# An antibody Fv against a Bacteroidota putative endonuclease

A glutamate sat beside a proline on a surface loop of the target, a putative endonuclease from Bacteroidota. On one side lay a patch of strand and helix bearing aromatic residues, and on the other a stretch of polar loops. All structures and binding outcomes described here were predicted by computation, and none came from an assay.

Target sequence: MYFAYILFSPERNKYYIGSCQDIEDRIRKHNTNHNGFTGKTGDWVLKWKEQHLDKASALKREKQIKNWKSRIMIEKLIRA

Starting Fv: VH: QVQLVQSGAEVKKPGSSVKVSCKASGYTFTNYVINWVRQAPGQGLEWMGRVSALFDIIDYAEKFKKRVTITADKSTSTAYMELSSLRSEDTAVYYCARRGGDDLGLDYWGQGTLVTVSS VL: EIVLTQSPDFQSVTPKEKVTITCSANSAVSDVYWYQQKPDQSPKLWVHGDFKLVSGVPSRFSGSGSGTDFTLTINSLEAEDAATYYCHHFWGGRRTFGGGTKVEIK

Folding the sequences together gives this model.
């Protein structure tokens, strides 16, 4: 079982889009002090997830959402 | 020009509550976090909590968690901090402050609201 | 929980001399921010992350440090620099301030 997901950092006012198998573990890792995009503030909150049967499907959805390059579209998805 | 304008000074009795407002202007309210910070006379700065109005994400300092309520009203671009069960040691100036753009510093501060708790 | 300890609490310094203010964290932090506060005024953000001075802050101010130990320096104290200085850290939706260092002109 896999997920596509969207995180929000209030302090950075930014979204992060990803895919994973274990959302709770993944959010914990994003909120650690690390060198990646999400490593600065430790305040990432899950705003949206979508279940997928396999890894390829979740990854395709992640890339689709990233390719919107649209905060408005991301926010519409979150509120839907 | 970013501006945070707070409600006026208040004198309160022990055991009562106070609600301080912080009206924001000059920027998109939902894009920035509002923090509440207090300063007792002759003392340092003490963080109380924060609110992001976009998704109503709120965090409290552990010390205040049971007595403070922080809210935001998107329609009026106003944040609120309510402190209950007031004691004399709650006498302080209460500030709201906004974090900067990509900077985590608090770049704009309200003028402060003096709350005096006396019997 | 991160605790920031500032030292000294208070300094009285002869004009033109160097002021050194320290900020120590109880565990490693990626950065600290600095604020200046004068009597009866709101604090002002003074030093950004990565020790970048806020626009308008004189070049006599500098920040440095890493890990648990951070320093704000005024290399030649001016009268208008008399104020209380606070360090500040943010992580996980929470902020903490140092206890402050009051700087006076001797």
């Amino acid at each position: 079982m896999y997920f596509a997901y969207i995180l929000f950092s209030p302090e950075r006012n930014k979204y992060y889009i990803g895919s994973c198998q274990d959302i709770e573990d993944r959010i914990r890792k994003h909120n650690t002090n690390h060198n990646g995009f999400t490593g600065k503030t430790g305040d990432w909150v899950l705003k949206w997830k979508e279940q997928h049967l396999d890894k390829a499907s979740a990854l395709k959805r992640e890339k689709q959402i990233k390719n919107w390059k649209s905060r408005i579209m991301i926010e519409k998805l979150i509120r839907a | 020009q970013v501006q945070l304008v707070q409600s006026g000074a208040e004198v309160k009795k022990p055991g009562s509550s106070v609600k301080v407002s912080c009206k924001a202007s000059g920027y998109t309210f939902t894009n920035y976090v509002i923090n509440w910070v207090r300063q007792a006379p002759g003392q340092g700065l003490e963080w109380m909590g924060r609110v992001s109005a976009l998704f109503d994400i709120i965090d409290y300092a552990e010390k205040f968690k049971k007595r403070v309520t922080i809210t935001a009203d998107k329609s009026t671009s106003t944040a609120y901090m309510e402190l209950s069960s007031l004691r004399s040691e709650d006498t302080a100036v209460y500030y709201c402050a906004r974090r900067g753009g990509d900077d985590l510093g608090l770049d704009y501060w309200g003028q402060g609201t003096l709350v005096t708790v006396s019997s | 929980e991160i605790v920031l300890t500032q030292s000294p609490d208070f300094q009285s310094v002869t004009p033109k001399e160097k002021v050194t203010i320290t900020c120590s964290a109880n565990s490693a932090v990626s950065d600290v921010y600095w604020y200046q506060q004068k009597p009866d005024q709101s604090p002002k953000l003074w030093v950004h992350g990565d020790f970048k001075l806020v626009s308008g802050v004189p070049s006599r101010f500098s920040g440095s440090g890493s890990g648990t130990d951070f320093t704000l320096t005024i290399n030649s104290l001016e009268a208008e620099d008399a104020a209380t200085y606070y360090c500040h850290h943010f992580w996980g939706g929470r902020r903490t301030f140092g206890g402050g260092t009051k700087v006076e002109i001797k």

Numbering runs sequentially along each chain and follows no antibody scheme. Antibody residues are marked VH or VL, and unmarked residues belong to the target.

## The aromatic residues of CDR-H2 and CDR-L3

The first mutant changed F to E at VH position 55, where the ring had rested against the target's F8, Y15, K47 and I78. In the prediction, it honestly looked like a large step backward from the starting design. No reliable binding mode emerged. A carboxylate was probably costly to bury in this largely nonpolar patch, even with K47 nearby.

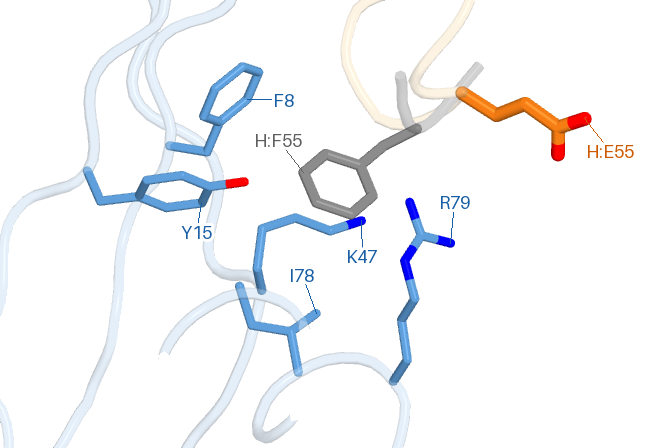
F to E at VH position 55, overlaid on the earlier pose, with the old side chain gray, the new one orange and target F8, Y15, K47, I78 and R79 blue. Throughout, dashed lines are the polar contacts of just the one model drawn; the text follows the consensus of the predictions, so the two can differ.

VL F90 lay against E11, T41 and D43. When F to Y at VL position 90 was modeled, the complex was strongly destabilized. The Fv could not be placed with confidence, perhaps because the site had no room for an added hydroxyl.

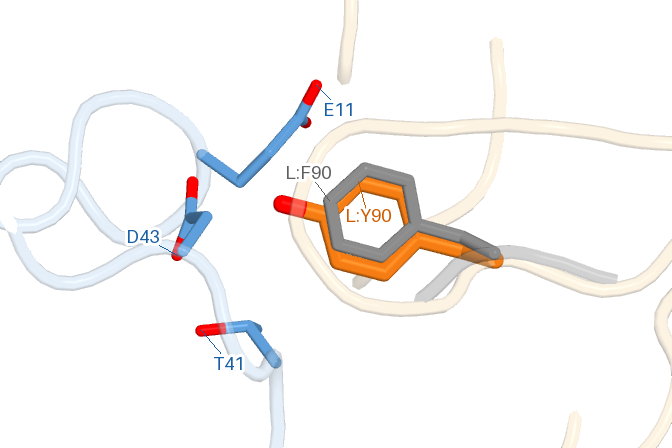
F to Y at VL position 90, overlaid on the earlier pose, with target E11, T41 and D43.

## Around the proline and glutamate

The next mutant combined V to F at VH position 33 with L to G at VH position 104. The valine had touched P10 and E11, and the leucine T41. This mutant was expected to bind far less avidly than the working design, still the starting Fv. Its pose was uncertain, and either crowding at P10 or lost leucine packing could have been responsible.

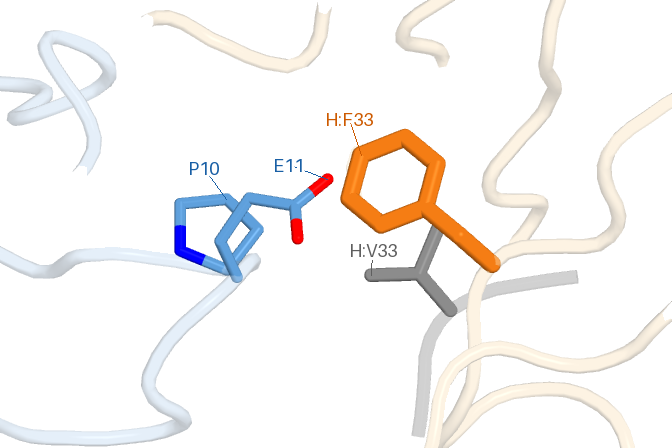
V to F at VH position 33, beside target P10 and E11.

D to A at VH position 107, which had no lasting target contact, was paired with F to V at VL position 90, the ring against E11, T41 and D43. The modeled mutant looked like an improvement and became the working design. VL V90 only grazed E11 and K40. An unfavorable approach of VH K74 to R79 disappeared, as did VH V33's contact with E11 and VH R99's hydrogen bond to the P10 backbone. A smaller residue may have suited the polar surroundings of VL position 90, but neither mutation was tested alone.

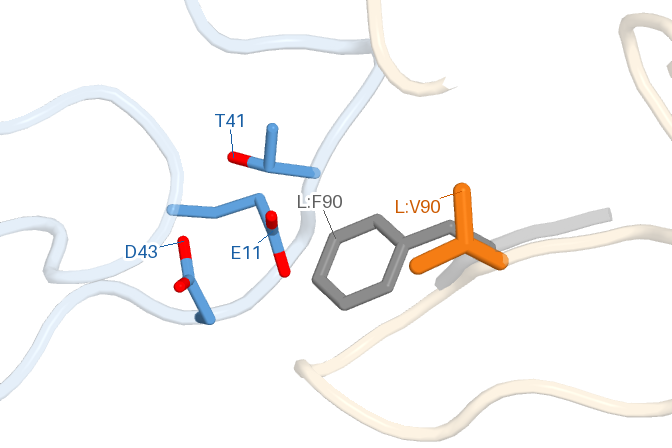
F to V at VL position 90, with target E11, T41 and D43.

Three VH mutations followed together: N to V at position 31, which by then only brushed N13; S to A at position 52, against P10; and G to D at position 101, which had no persistent contact. When they were modeled, the complex was stabilized, and all three were carried forward. VH V31 settled against N13, VH A52 stayed on P10, and VH D101 found no steady partner, while VH R50 lost its salt bridge to D43. Alanine plausibly suited the nonpolar proline ring, although its share of the gain was unknown.

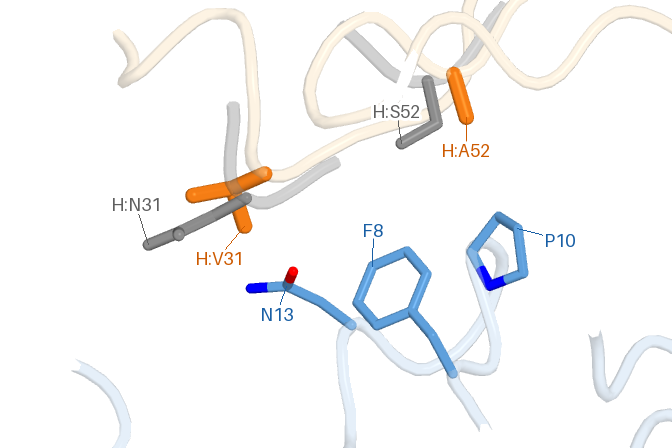
N to V at VH position 31 and S to A at VH position 52, with target F8, P10 and N13.

## The strand and helix patch

F to W at VH position 55 enlarged the ring that met F8, Y15, K47 and I78. The mutant was predicted to bind more avidly than the working design and replaced it. The indole kept F8, K47 and I78, reached the helix residues E75 and R79, and formed a hydrogen bond to Y15. Tryptophan offers both a broad face and an NH donor, which probably suited a nonpolar patch containing a tyrosine hydroxyl.

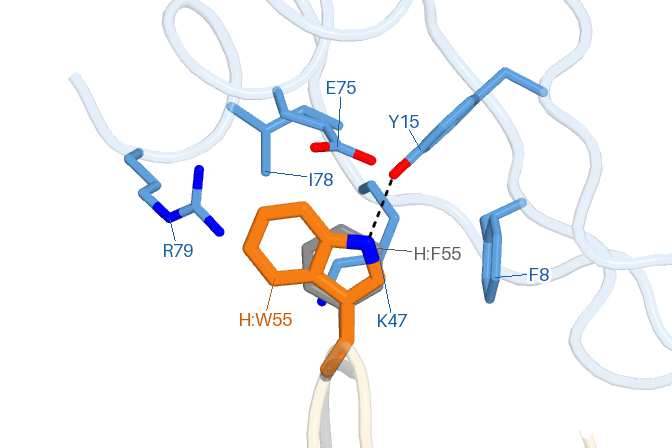
F to W at VH position 55, among target F8, Y15, K47, E75, I78 and R79.

## The VH arginines and the VL loops

One mutant joined R to W at VH position 99 with S to Y at VL position 30 and G to I at VL position 93. The arginine had hydrogen-bonded to the E11 backbone, the serine had skimmed N33, and the glycine had lightly touched E11, T41 and D43. Honestly, the prediction looked like a severe setback. No dependable pose was found, possibly because three bulky replacements overfilled the interface.

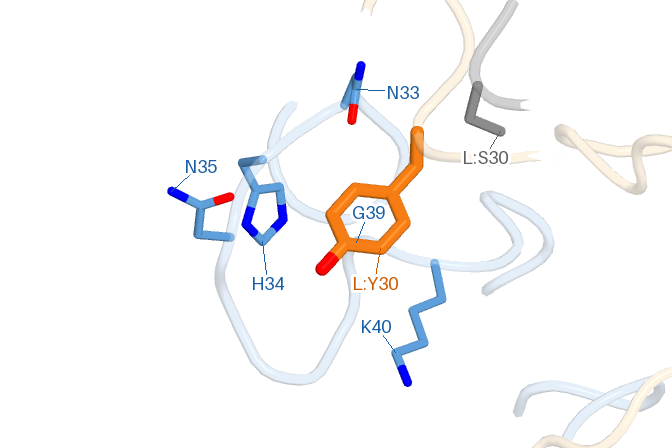
S to Y at VL position 30, near target N33, H34, N35, G39 and K40.

VH R50 leaned on P10, and VL G92 shared a backbone-to-backbone hydrogen bond with T41. When R to W at VH position 50 and G to I at VL position 92 were modeled together, the complex was greatly destabilized. Its geometry was left unresolved. The rigid indole or the branched isoleucine may have hindered a close approach.

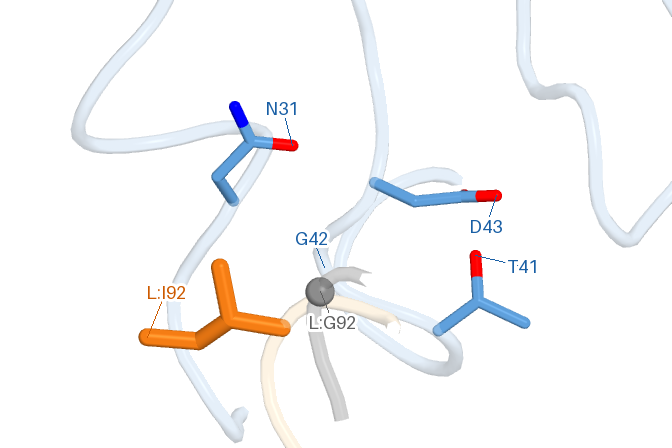
G to I at VL position 92, with target N31, T41, G42 and D43.

Next came V to N at VH position 31, W to H at VL position 91 and G to K at VL position 92. The valine had contacted N13, the glycine had bonded to T41, and the tryptophan had spanned T32, N33, K40, T41 and G42. Predicted binding was weaker than for the working design. VH N31 hydrogen-bonded to N13, and VL K92 kept the backbone bond and touched G42, but VL H91 held no steady contact. Losing the indole's broad coverage seemed the likeliest cost.

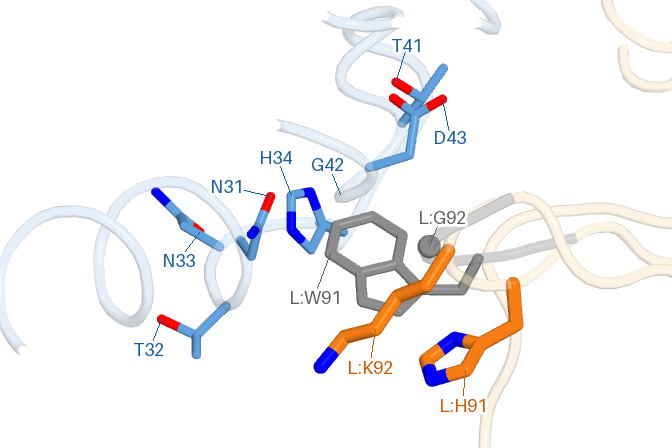
W to H at VL position 91 and G to K at VL position 92, with target T32, N33, T41 and G42.

R to P at VH position 99, the partner of the E11 backbone, accompanied L to I at VH position 104, which lay across E11 and T41. As modeled, this looked like a long step backward. The proline did not engage the target, and the isoleucine kept only E11. New contacts elsewhere, including a salt bridge from VH R50 to E11, apparently could not compensate. Proline cannot donate a hydrogen bond and may also have reshaped CDR-H3.

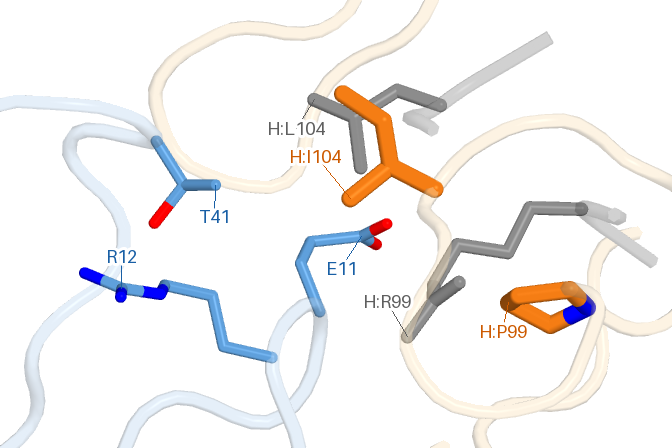
L to I at VH position 104 and R to P at VH position 99, with target E11, R12 and T41.

R to G at VH position 99 and G to L at VL position 92 altered the residues bonded to the backbones of E11 and T41. When the pair was modeled, the complex was destabilized. VH G99 had no stable contact. VL L92 retained its bond and reached the target's N31 and G42, but VL W91 lost K40 and G42. The missing arginine, a displaced tryptophan, or both could have explained the decline.

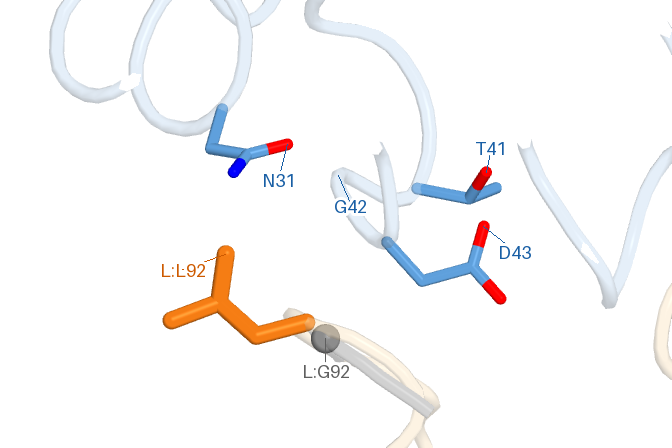
G to L at VL position 92, beside target N31, T41, G42 and D43.

## CDR-H1 and CDR-H2

V to N at VH position 31, against N13, was then made alone. The mutant was expected to bind about as well as the working design, which kept its valine. Asparagine both touched N13 and hydrogen-bonded to it, so either residue appeared adequate. By inference, the earlier loss involving this reversion came from VL positions 91 and 92, and the earlier gain owed more to VH A52 or VH D101 than to VH V31.

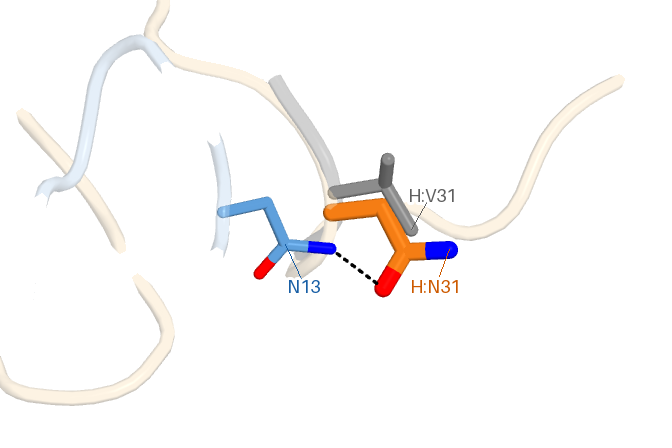
V to N at VH position 31, beside target N13.

W to M at VH position 55 replaced the indole stretching from F8 to R79, while G to L at VL position 92 again changed the partner of T41. The computed result looked, honestly, like a major reversal. Methionine held F8, K47 and I78 but gave up Y15, E75 and R79. VL L92 touched the target's N31 without bonding to T41, and VL W91 lost N33 and K40. Both flanks of the interface seemed to have loosened.

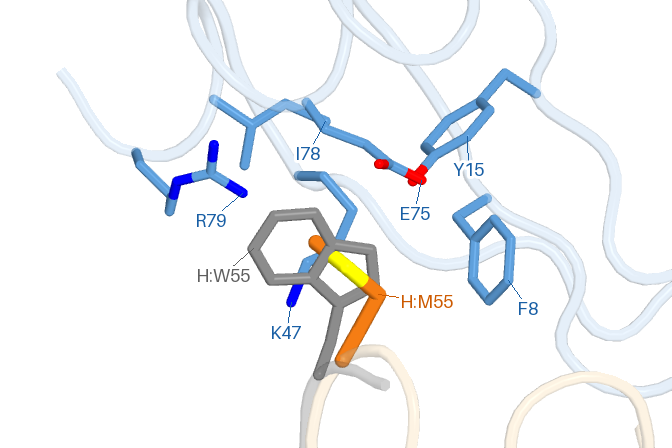
W to M at VH position 55, among target F8, Y15, K47, E75, I78 and R79.

## The central loop and its charged neighbors

I to E at VH position 57, which covered F8 and P10, was combined with G to A at VL position 92, bonded to T41, and R to K at VL position 95, salt-bridged to E11. The modeled complex was destabilized. Both VL interactions survived, and VH E57 touched P10 and V45 and paired with K47. However, it left F8, and VH L104 slipped off E11. The new salt bridge may have been worth less than the lost packing.

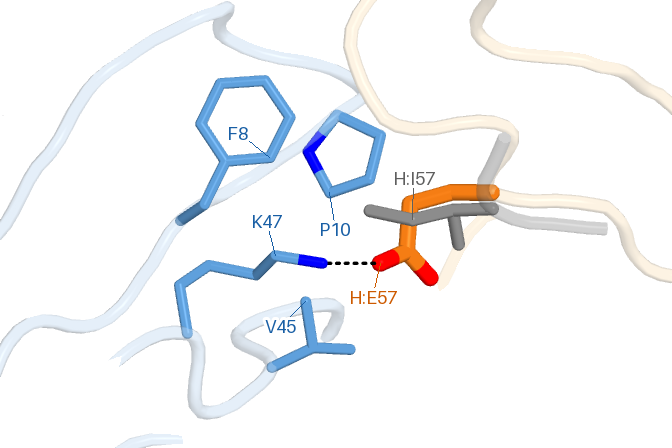
I to E at VH position 57, with target F8, P10, V45 and K47.

Three partners of E11 changed at once: R to Q at VH position 99, which bound its backbone; L to R at VH position 104, which also touched T41; and R to V at VL position 95, which paired with its charge. The mutant was predicted to bind less avidly than the working design. VH Q99 preserved the hydrogen bond, VH R104 touched only E11, and VL V95 disengaged. VH R50 took over the salt bridge but left P10, apparently an inadequate exchange.

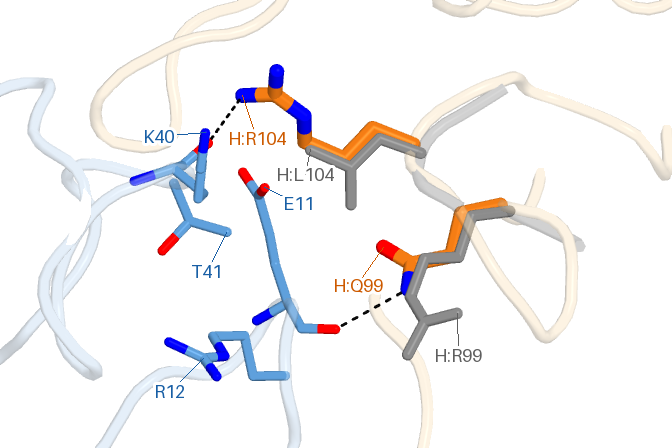
L to R at VH position 104 and R to Q at VH position 99, with target E11, R12, K40 and T41.

V to L at VH position 31, against N13, came with R to L at VH position 50, against P10. In the model, this looked like a large step backward. VH L31 stayed on N13 and added a backbone hydrogen bond, whereas VH L50 lost touch with the target and VH L104 left E11. Since VH position 31 had tolerated another residue, losing the arginine's reach was the more plausible cause.

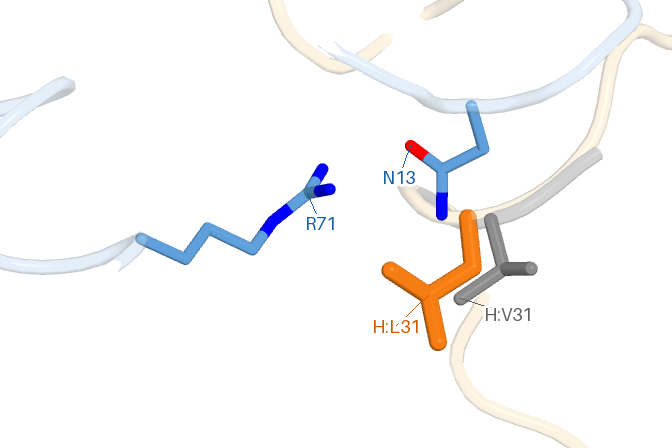
V to L at VH position 31, with target N13 and R71.

VH V33 sat against P10 and E11, and VL G92 bonded to T41. When V to H at VH position 33 and G to T at VL position 92 were modeled, the complex was severely destabilized. No trustworthy pose remained to explain why. The result echoed earlier mutants with a ring at VH position 33 or a beta-branched residue at VL position 92, suggesting tight space at one or both.

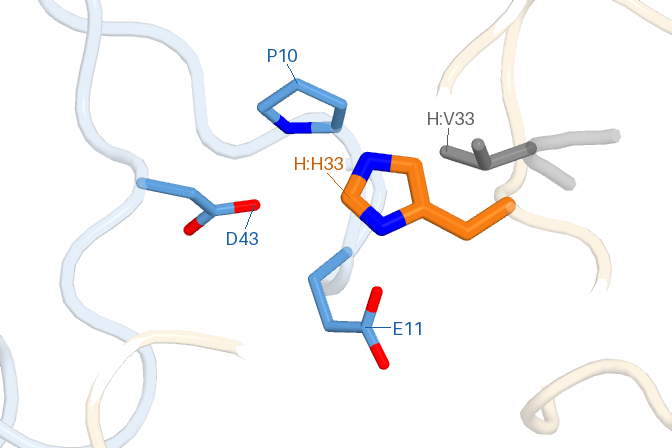
V to H at VH position 33, near target P10, E11 and D43.

## The whole interface

The best design overall was the one completed by F to W at VH position 55. It also carried VH V31, VH A52, VH D101, VH A107 and VL V90. Its interface was modeled with confidence, and its predicted binding was far better than that of the starting Fv.

Final Fv: VH: QVQLVQSGAEVKKPGSSVKVSCKASGYTFTVYVINWVRQAPGQGLEWMGRVAALWDIIDYAEKFKKRVTITADKSTSTAYMELSSLRSEDTAVYYCARRGDDDLGLAYWGQGTLVTVSS VL: EIVLTQSPDFQSVTPKEKVTITCSANSAVSDVYWYQQKPDQSPKLWVHGDFKLVSGVPSRFSGSGSGTDFTLTINSLEAEDAATYYCHHVWGGRRTFGGGTKVEIK

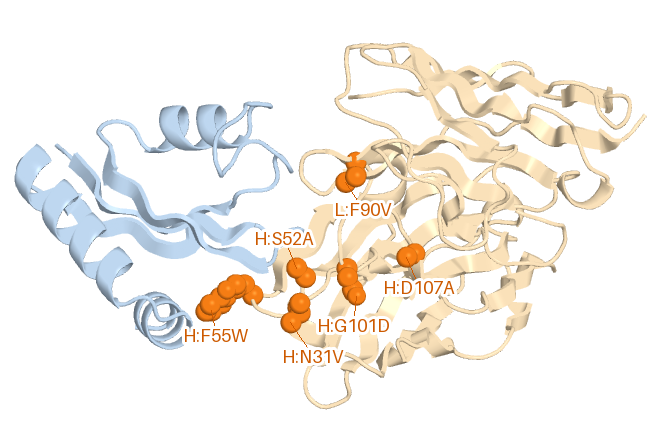
The final complex, with the target pale blue, the Fv pale orange and the side chains that differ from the start as orange spheres.

The predictions favored a tryptophan on each flank: VH W55 on the patch around F8, Y15 and I78, and VL W91 across the polar loops. VH L54 and VH I57 supplied nonpolar cover for F8, while compact VH V33 and VH A52 fitted against P10. Three arginines met the central loop, with VH R50 on P10, VH R99 at the E11 backbone and VL R95 at its carboxylate. VH L104 spanned E11 and T41, VL G92 bonded to the T41 backbone, and VH position 31 accepted valine or asparagine.

They disfavored glutamate at VH position 55 and tyrosine at VL position 90. Less certainly, because the mutations came in groups, they disfavored rings at VH position 33, any side chain at VL position 92, and replacement of those three arginines. New salt bridges did not rescue mutants that had surrendered close packing.